# Recognition of a bacterial ferredoxin domain by a minibinder

The target is a (2Fe-2S) ferredoxin domain-containing protein from Bacillota, and its designed partner is a 77-residue minibinder. All structures here are modeled, so every effect on binding is a prediction, not a measurement.

Target sequence: MSNRPFRISIRFCGGCNPRIDRRRIAAEMKDCLVKSGYVVIYNSLNADFIIYLSGCTANCARRYSGSSTPAAVIAANTLDAVVVAEEQLGMQAIKKVRDSIGKLEKPLSS

Starting binder sequence: HKFKIVSINEKANELIVEYDDYQLLIMWDKGGGKLEILLFKDEEFLEHKYIKAPGSIKSIKDMVPFAIEIIEKYVNQ

Here is the predicted structure of the unmutated complex.
Amino acid sequence: MSNRPFRISIRFCGGCNPRIDRRRIAAEMKDCLVKSGYVVIYNSLNADFIIYLSGCTANCARRYSGSSTPAAVIAANTLDAVVVAEEQLGMQAIKKVRDSIGKLEKPLSS
Amino acid sequence: HKFKIVSINEKANELIVEYDDYQLLIMWDKGGGKLEILLFKDEEFLEHKYIKAPGSIKSIKDMVPFAIEIIEKYVNQ
Repeated sequence: MSNRPFRISIRFCGGCNPRIDRRRIAAEMKDCLVKSGYVVIYNSLNADFIIYLSGCTANCARRYSGSSTPAAVIAANTLDAVVVAEEQLGMQAIKKVRDSIGKLEKPLSS
Repeated sequence: HKFKIVSINEKANELIVEYDDYQLLIMWDKGGGKLEILLFKDEEFLEHKYIKAPGSIKSIKDMVPFAIEIIEKYVNQ
């Protein structure tokens, strides 16, 4: 069957000095994404979009540079190196997922 | 019931293994002498802990026997 839902991977990275509650943030993102009709998987690079989730400032995306999949990088209290309040990290990452899908489906017209 | 090594990433010091519907991540913080351990079952995040890394460790792949022990503990419950 060729009609499959959009797959989002939540990819945990190192968290040597955790500054955010990654377990809670992942649960919040998963709940929202599943309710929006996406399939959520953990720790796979084989997905349509990857949300990297690091508890410290380590740059996960550089360590997995073999992947060309669109991504959002949560590293401590940042999203894509921009400081974001911890309680907003999940929703800001989800916004990036939705913007990415919107560009694939209706670029410039939405 | 089959243990599967999903990946050994020496650059990231990361081991990912699976057994049935369990998935285990072990990440080595060399500077801190710690292992970060994350256990998942299906889409549920079951366990998140840090432990002192064994002094004998030279590569993350050295943690494969340890990963087997952890998963077997949960599977046999």

The site on the target combines strand residues, including F12, Y42 and N43, with a glycine- and cysteine-rich loop spanning C13 to P18. The target also presents Y64 and the basic residues R11, R22, R23, K30 and R63. The binder meets this surface with its strands and loops. Each variant is compared with the parent sequence, meaning the best design up to that point.

## 1. A12D

Binder loop residue A12 rests against target R63 and Y64. Replacing it with aspartate leaves predicted affinity about the same. D12 forms a salt bridge with R63 but leaves Y64, and some packing elsewhere lapses. The gains and losses may cancel, and the mutation is not kept.

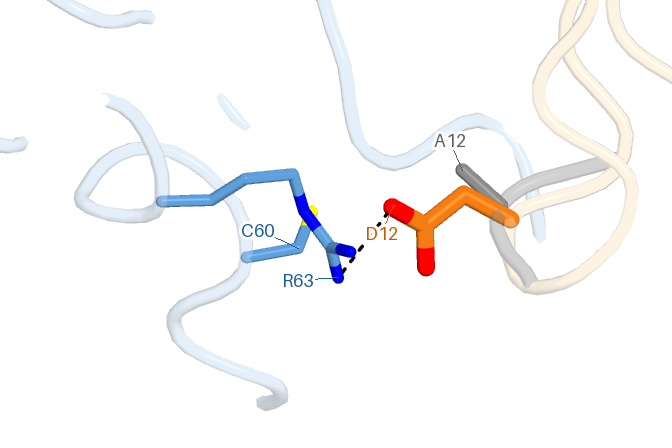
A12D near target C60 and R63, with the old binder laid onto the new pose, the old side chain gray, the new one orange and target residues blue. The close-ups each come from a single predicted structure, whose polar contacts are dashed; the text goes by what most predictions agree on, which may be fewer bonds.

## 2. E43Q and L46M

Binder loop residue E43 meets target K30 through a salt bridge, packing and a backbone hydrogen bond, while the backbone of L46, on strand 5, bonds to target R23. The pair E43Q and L46M is predicted to be harmless but brings no gain, so the parent sequence stands. Both backbone bonds survive. Q43 trades the salt bridge for a hydrogen bond to the backbone of target Y42, perhaps an even exchange.

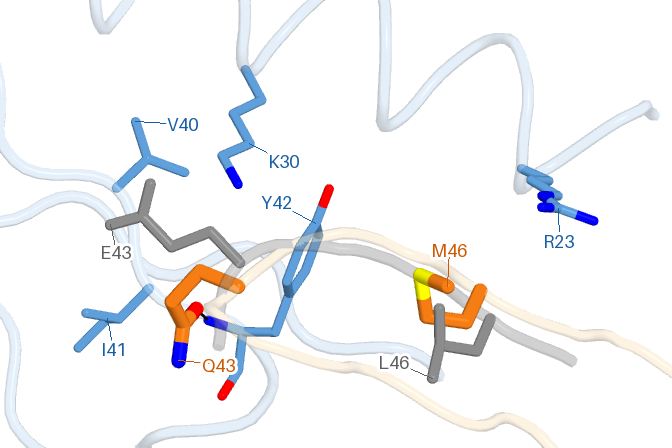
E43Q and L46M with target R23, K30, V40, I41 and Y42.

## 3. E43S

E43S puts a small, neutral serine in place of the binder glutamate paired with target K30. The predicted effect is neutral, and the variant is set aside. S43 keeps only the backbone hydrogen bond to K30, suggesting that the glutamate's salt bridge adds little net stability.

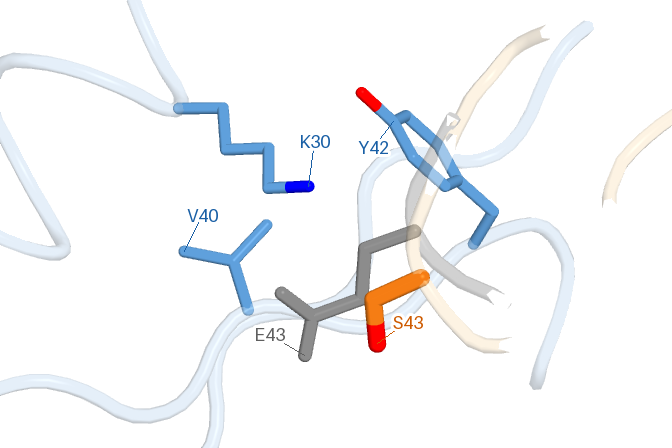
E43S beside target K30, V40 and Y42.

## 4. L25E

On binder strand 3, L25 lies against target N43. Its mutation to glutamate is predicted to be very harmful, and leucine stays. The variant has no reliably modeled binding position. A plausible cause is the cost of stripping water from a carboxylate in a space suited to a hydrocarbon.

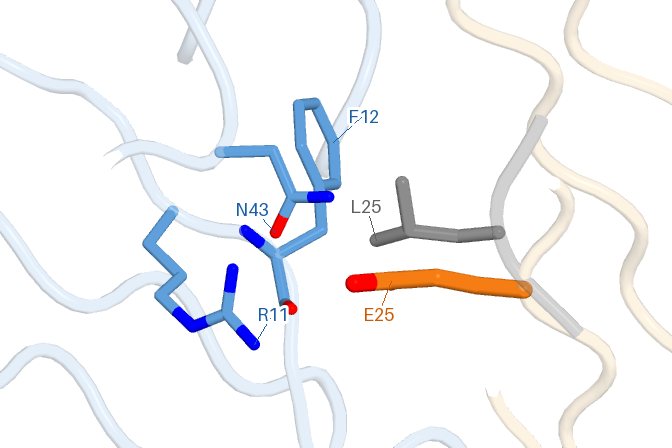
L25E with target R11, F12 and N43.

## 5. F40D

F40, on binder strand 4, nestles among target F12, Y42 and N43. With aspartate in its place, predicted affinity is far lower, and the mutation is dropped. No dependable complex emerges. A short, charged side chain probably cannot replace the broad nonpolar face that phenylalanine offers the target's aromatic rings.

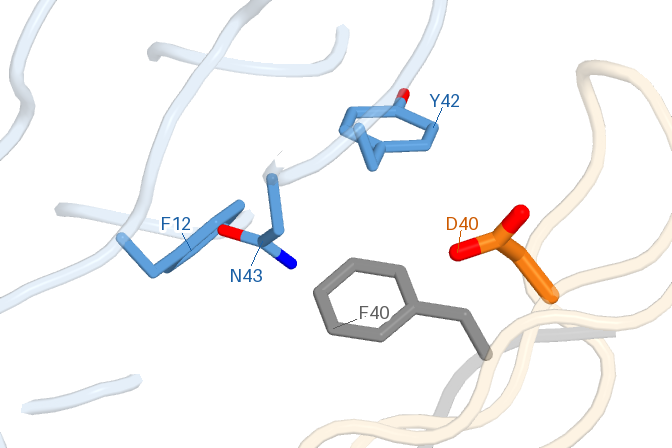
F40D with target F12, Y42 and N43.

## 6. E43Q

E43Q, now alone, removes the binder charge that pairs with target K30 while preserving side-chain length. Predicted affinity is essentially unchanged, and the parent sequence is retained. Q43 keeps the backbone bond to K30, touches target I41 and bonds to the backbone of target Y42. These additions may just offset the lost salt bridge and a lost contact between binder D29 and target C16.

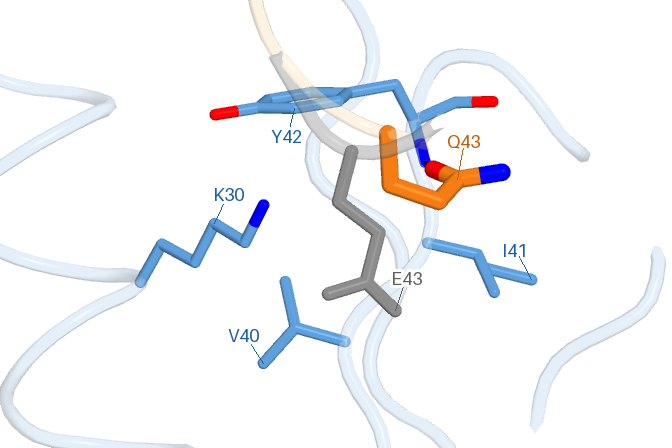
E43Q near target K30, V40, I41 and Y42.

## 7. E14Y and F45Y

E14, on binder strand 2, forms a salt bridge with target R11 and both touches and hydrogen-bonds to target Y64. F45, on strand 5, lies against target F12 and R23. When both become tyrosine, the predicted effect is strongly negative, and neither is kept. The binding geometry becomes uncertain. Added bulk at 14 or a buried hydroxyl at 45 could be responsible, but this variant cannot separate them.

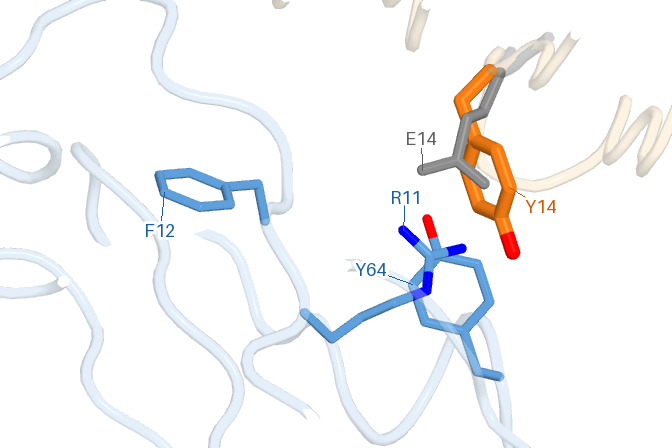
E14Y laid onto the earlier design's pose, with target R11, F12 and Y64.

## 8. E43N

E43N replaces the binder glutamate facing target K30 with a shorter, neutral amide. The mutation is predicted to be helpful and enters the parent sequence. The new asparagine retains the backbone bond to K30, contacts target I41 and hydrogen-bonds to the backbones of target V40 and Y42. Neither glutamine nor serine bonds to V40, so the benefit probably comes from amide placement more than charge removal.

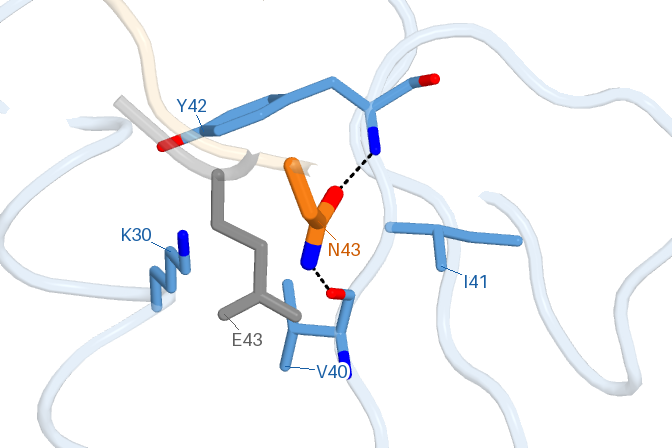
E43N with target K30, V40, I41 and Y42.

## 9. E14V and Y50N

Binder E14 engages target R11 and Y64, and Y50, on strand 5, hydrogen-bonds to target R22. Combining E14V with Y50N gives much lower predicted affinity, and the pair is discarded. The binder can no longer be placed with confidence. Valine has no polar group and asparagine has less reach than tyrosine, so either mutation might remove a useful anchor.

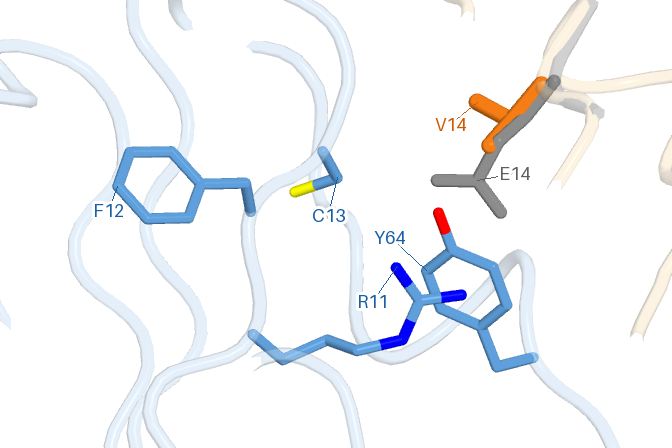
E14V laid onto the earlier design's pose, with target R11, F12, C13 and Y64.

## 10. G32K

Binder loop residue G32 has no persistent contact with the target. Lysine here is predicted to be harmless, with no advantage, and is not adopted. K32 only grazes target C16 and N17, and probably remains mostly in solvent.

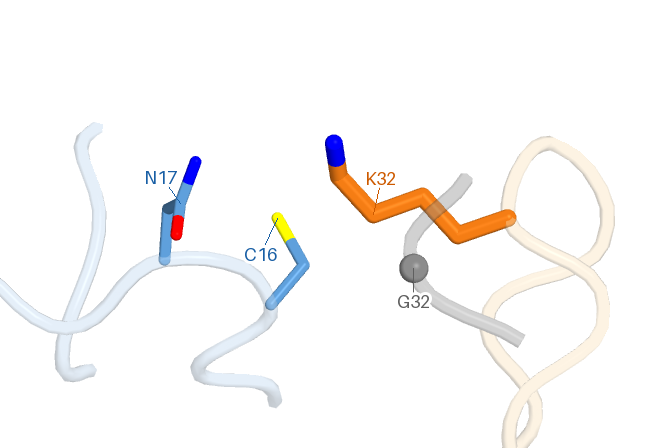
G32K near target C16 and N17.

## 11. F45W

In the current parent sequence, binder F45 contacts target F12, R23 and Y42. Enlarging it to tryptophan has a neutral predicted effect, so phenylalanine remains. W45 lies against target F12, R22 and R23, with a backbone bond to R23. Binder Y50 meanwhile gains contact with target G15 but loses its bond to R22. The larger ring appears to redistribute contacts without improving them.

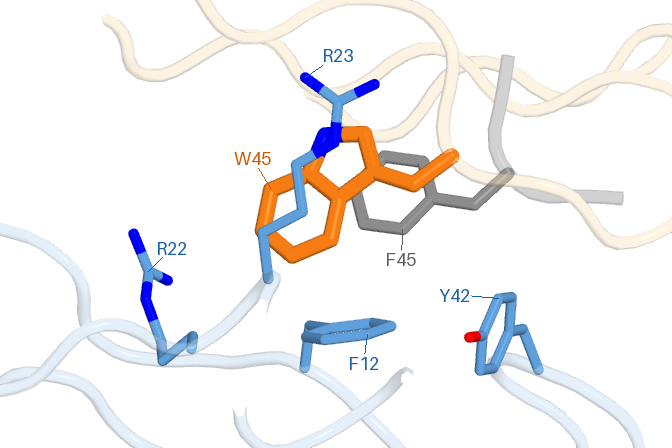
F45W among target F12, R22, R23 and Y42.

## 12. Y50F

Y50F removes the hydroxyl through which the binder tyrosine bonds to target R22. Predicted affinity holds roughly steady, and the mutation is not carried forward. F50 merely brushes target G15, P18 and R22, which suggests that the hydrogen bond is dispensable in this setting.

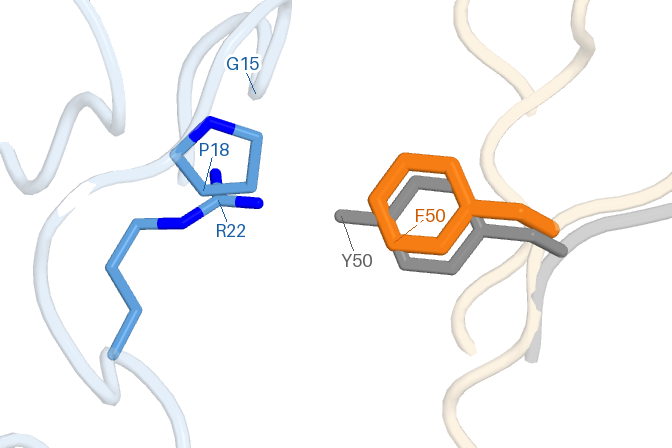
Y50F beside target G15, P18 and R22.

## 13. L38E and F45L

L38, on binder strand 4, shares target F12 with binder F45, which also touches target R23 and Y42. Together, L38E and F45L are predicted to be harmful, and the parent sequence stands. The binder shifts to a different pose, where E38 forms a salt bridge with target R11 and L45 has no lasting contact. Lost nonpolar cover over F12 is a likely cause, though neither mutation can be blamed alone.

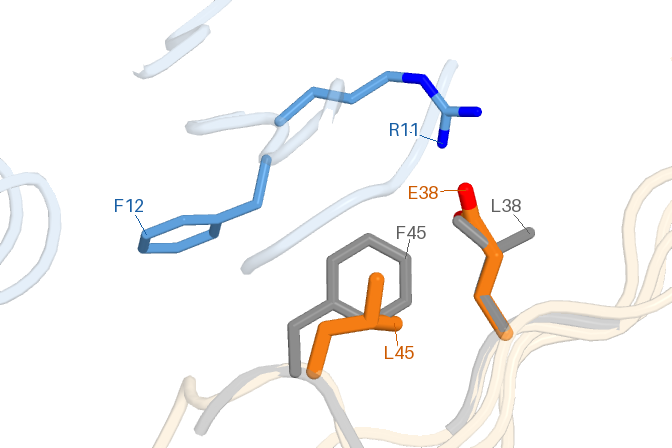
L38E and F45L near target R11 and F12, with the old binder laid onto the new pose.

## 14. E14Q

E14Q neutralizes the binder glutamate that contacts target R11 and Y64, with little change in shape. Predicted affinity is higher, and this variant becomes the parent sequence. Q14 gives up the salt bridge, keeps a hydrogen bond to Y64 and adds one to the backbone of target F12. An amide can donate hydrogen bonds as well as accept them, which may suit this spot better than a charge.

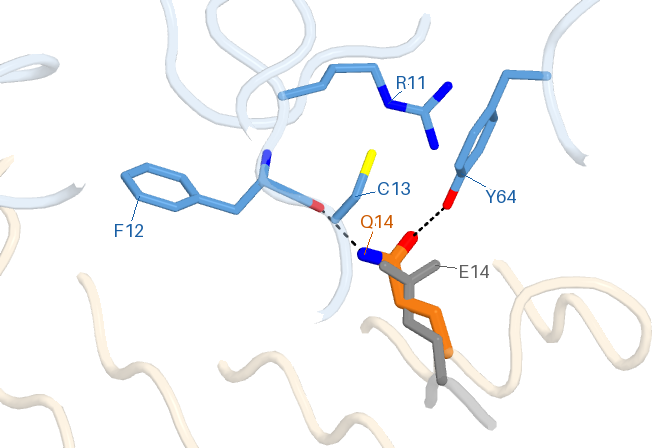
E14Q with target R11, F12, C13 and Y64.

## 15. E44V

E44, on binder strand 5, forms a salt bridge with target K30 in the parent sequence. The predicted effect of valine here is sharply negative, so glutamate stays. No trustworthy binding arrangement is found. With binder position 43 now neutral, E44 may be an important charge partner for K30, although valine could also disturb the adjoining loop.

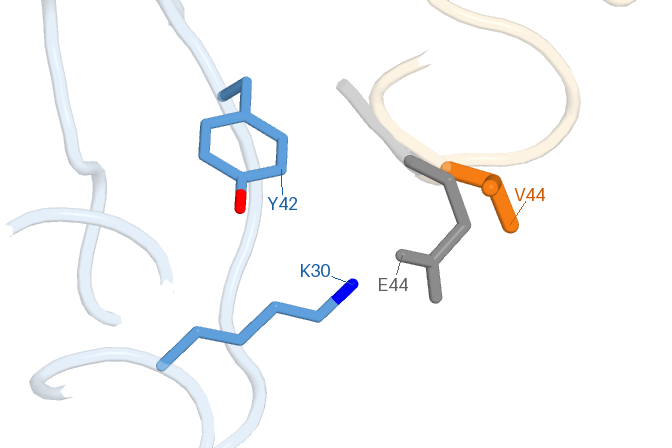
E44V near target K30 and Y42.

## 16. L38M and S59K

Binder L38 sits against target F12, whereas loop residue S59 makes no regular contact. The combination of L38M and S59K is predicted to be helpful, and both join the parent sequence. M38 still touches F12 and K59 has no steady partner, so the contacts do not explain the gain. Flexible methionine might fit the ring better, but neither mutation is tested alone.

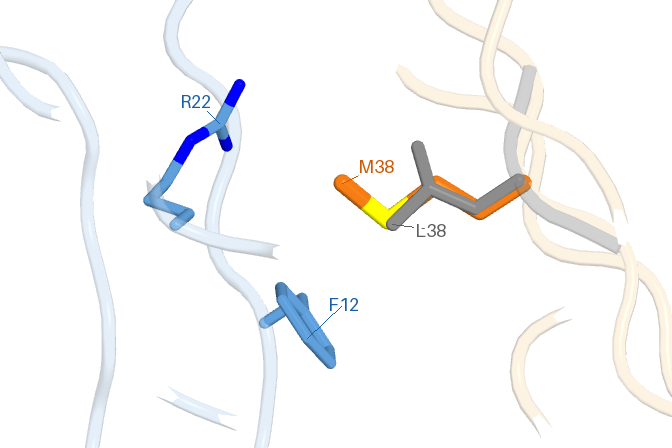
L38M with target F12 and R22.

## 17. M27G and G32K

M27, on binder strand 3, covers target C13 and G14, while binder G32 has no stable contact. With M27G and G32K, predicted affinity is lower, and neither is kept. G27 loses the packing and K32 only skims target N17. Hydrogen bonds from binder E36 to target G15 and binder Y50 to target R22 also disappear. Since G32K alone is predicted to be harmless in an earlier parent sequence, the missing methionine is the likelier cause.

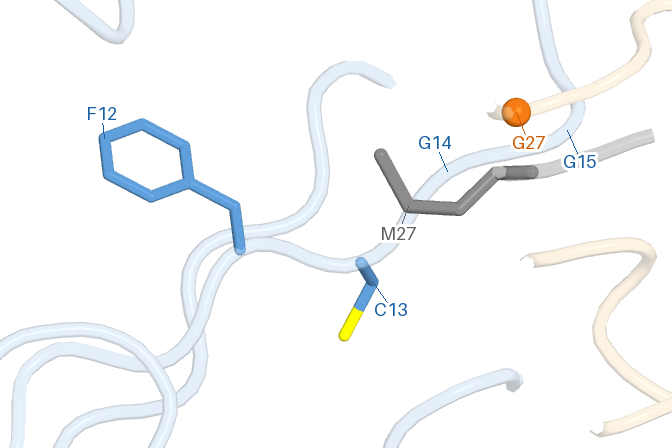
M27G beside target F12, C13, G14 and G15.

## 18. L46I and H48D

On binder strand 5, L46 bonds through its backbone to target R23, and H48 lightly touches target R22 and R23. L46I with H48D leaves predicted affinity about where it is, and the pair is not adopted. I46 preserves the backbone bond, D48 forms a salt bridge with R22, and binder F45 gains contact with target Y42. Binder Y50 loses its bond to the backbone of target G15, possibly offsetting these additions.

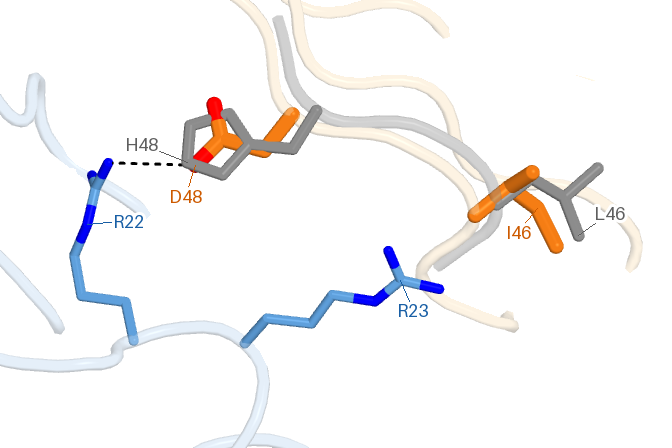
L46I and H48D with target R22 and R23.

## What the target asks of a binder

The best design is variant 16, which carries E14Q, L38M, E43N and S59K. Its interface is modeled with confidence, and its predicted affinity is far higher than that of the starting binder.

Final binder sequence: HKFKIVSINEKANQLIVEYDDYQLLIMWDKGGGKLEIMLFKDNEFLEHKYIKAPGSIKKIKDMVPFAIEIIEKYVNQ

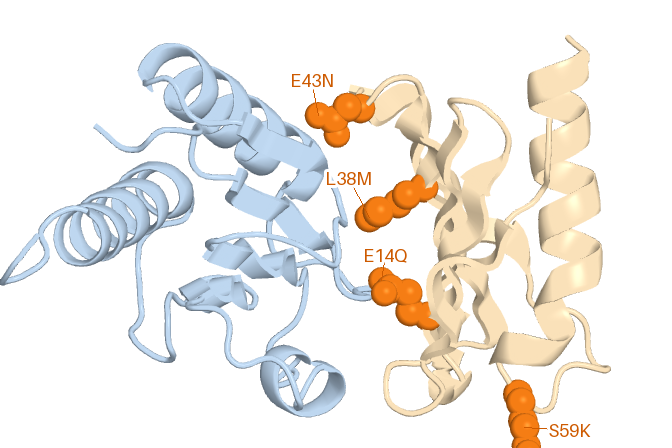
The whole final complex, with the target pale blue, the binder pale orange and side chains that differ from the start as orange spheres.

The predictions favor a nonpolar center over target F12 and its neighbors: leucine at binder position 25, phenylalanine at 40, an aromatic ring at 45 and a hydrophobic chain such as methionine at 38. Binder M27 appears to extend this cover to the target's glycine-rich loop.

Around that center, they favor amides that reach the target backbone, with glutamine at binder position 14 and specifically asparagine at 43. Glutamate is preferred to valine at 44, opposite target K30, but variants adding salt bridges from binder positions 12 or 48 bring no predicted gain. Binder positions 32, 46 and 50 tolerate some substitution.

Despite the site's many basic residues, the predictions argue against putting acids in the nonpolar center, and against stripping away the side chains that cover the target's aromatic rings and adjacent loop.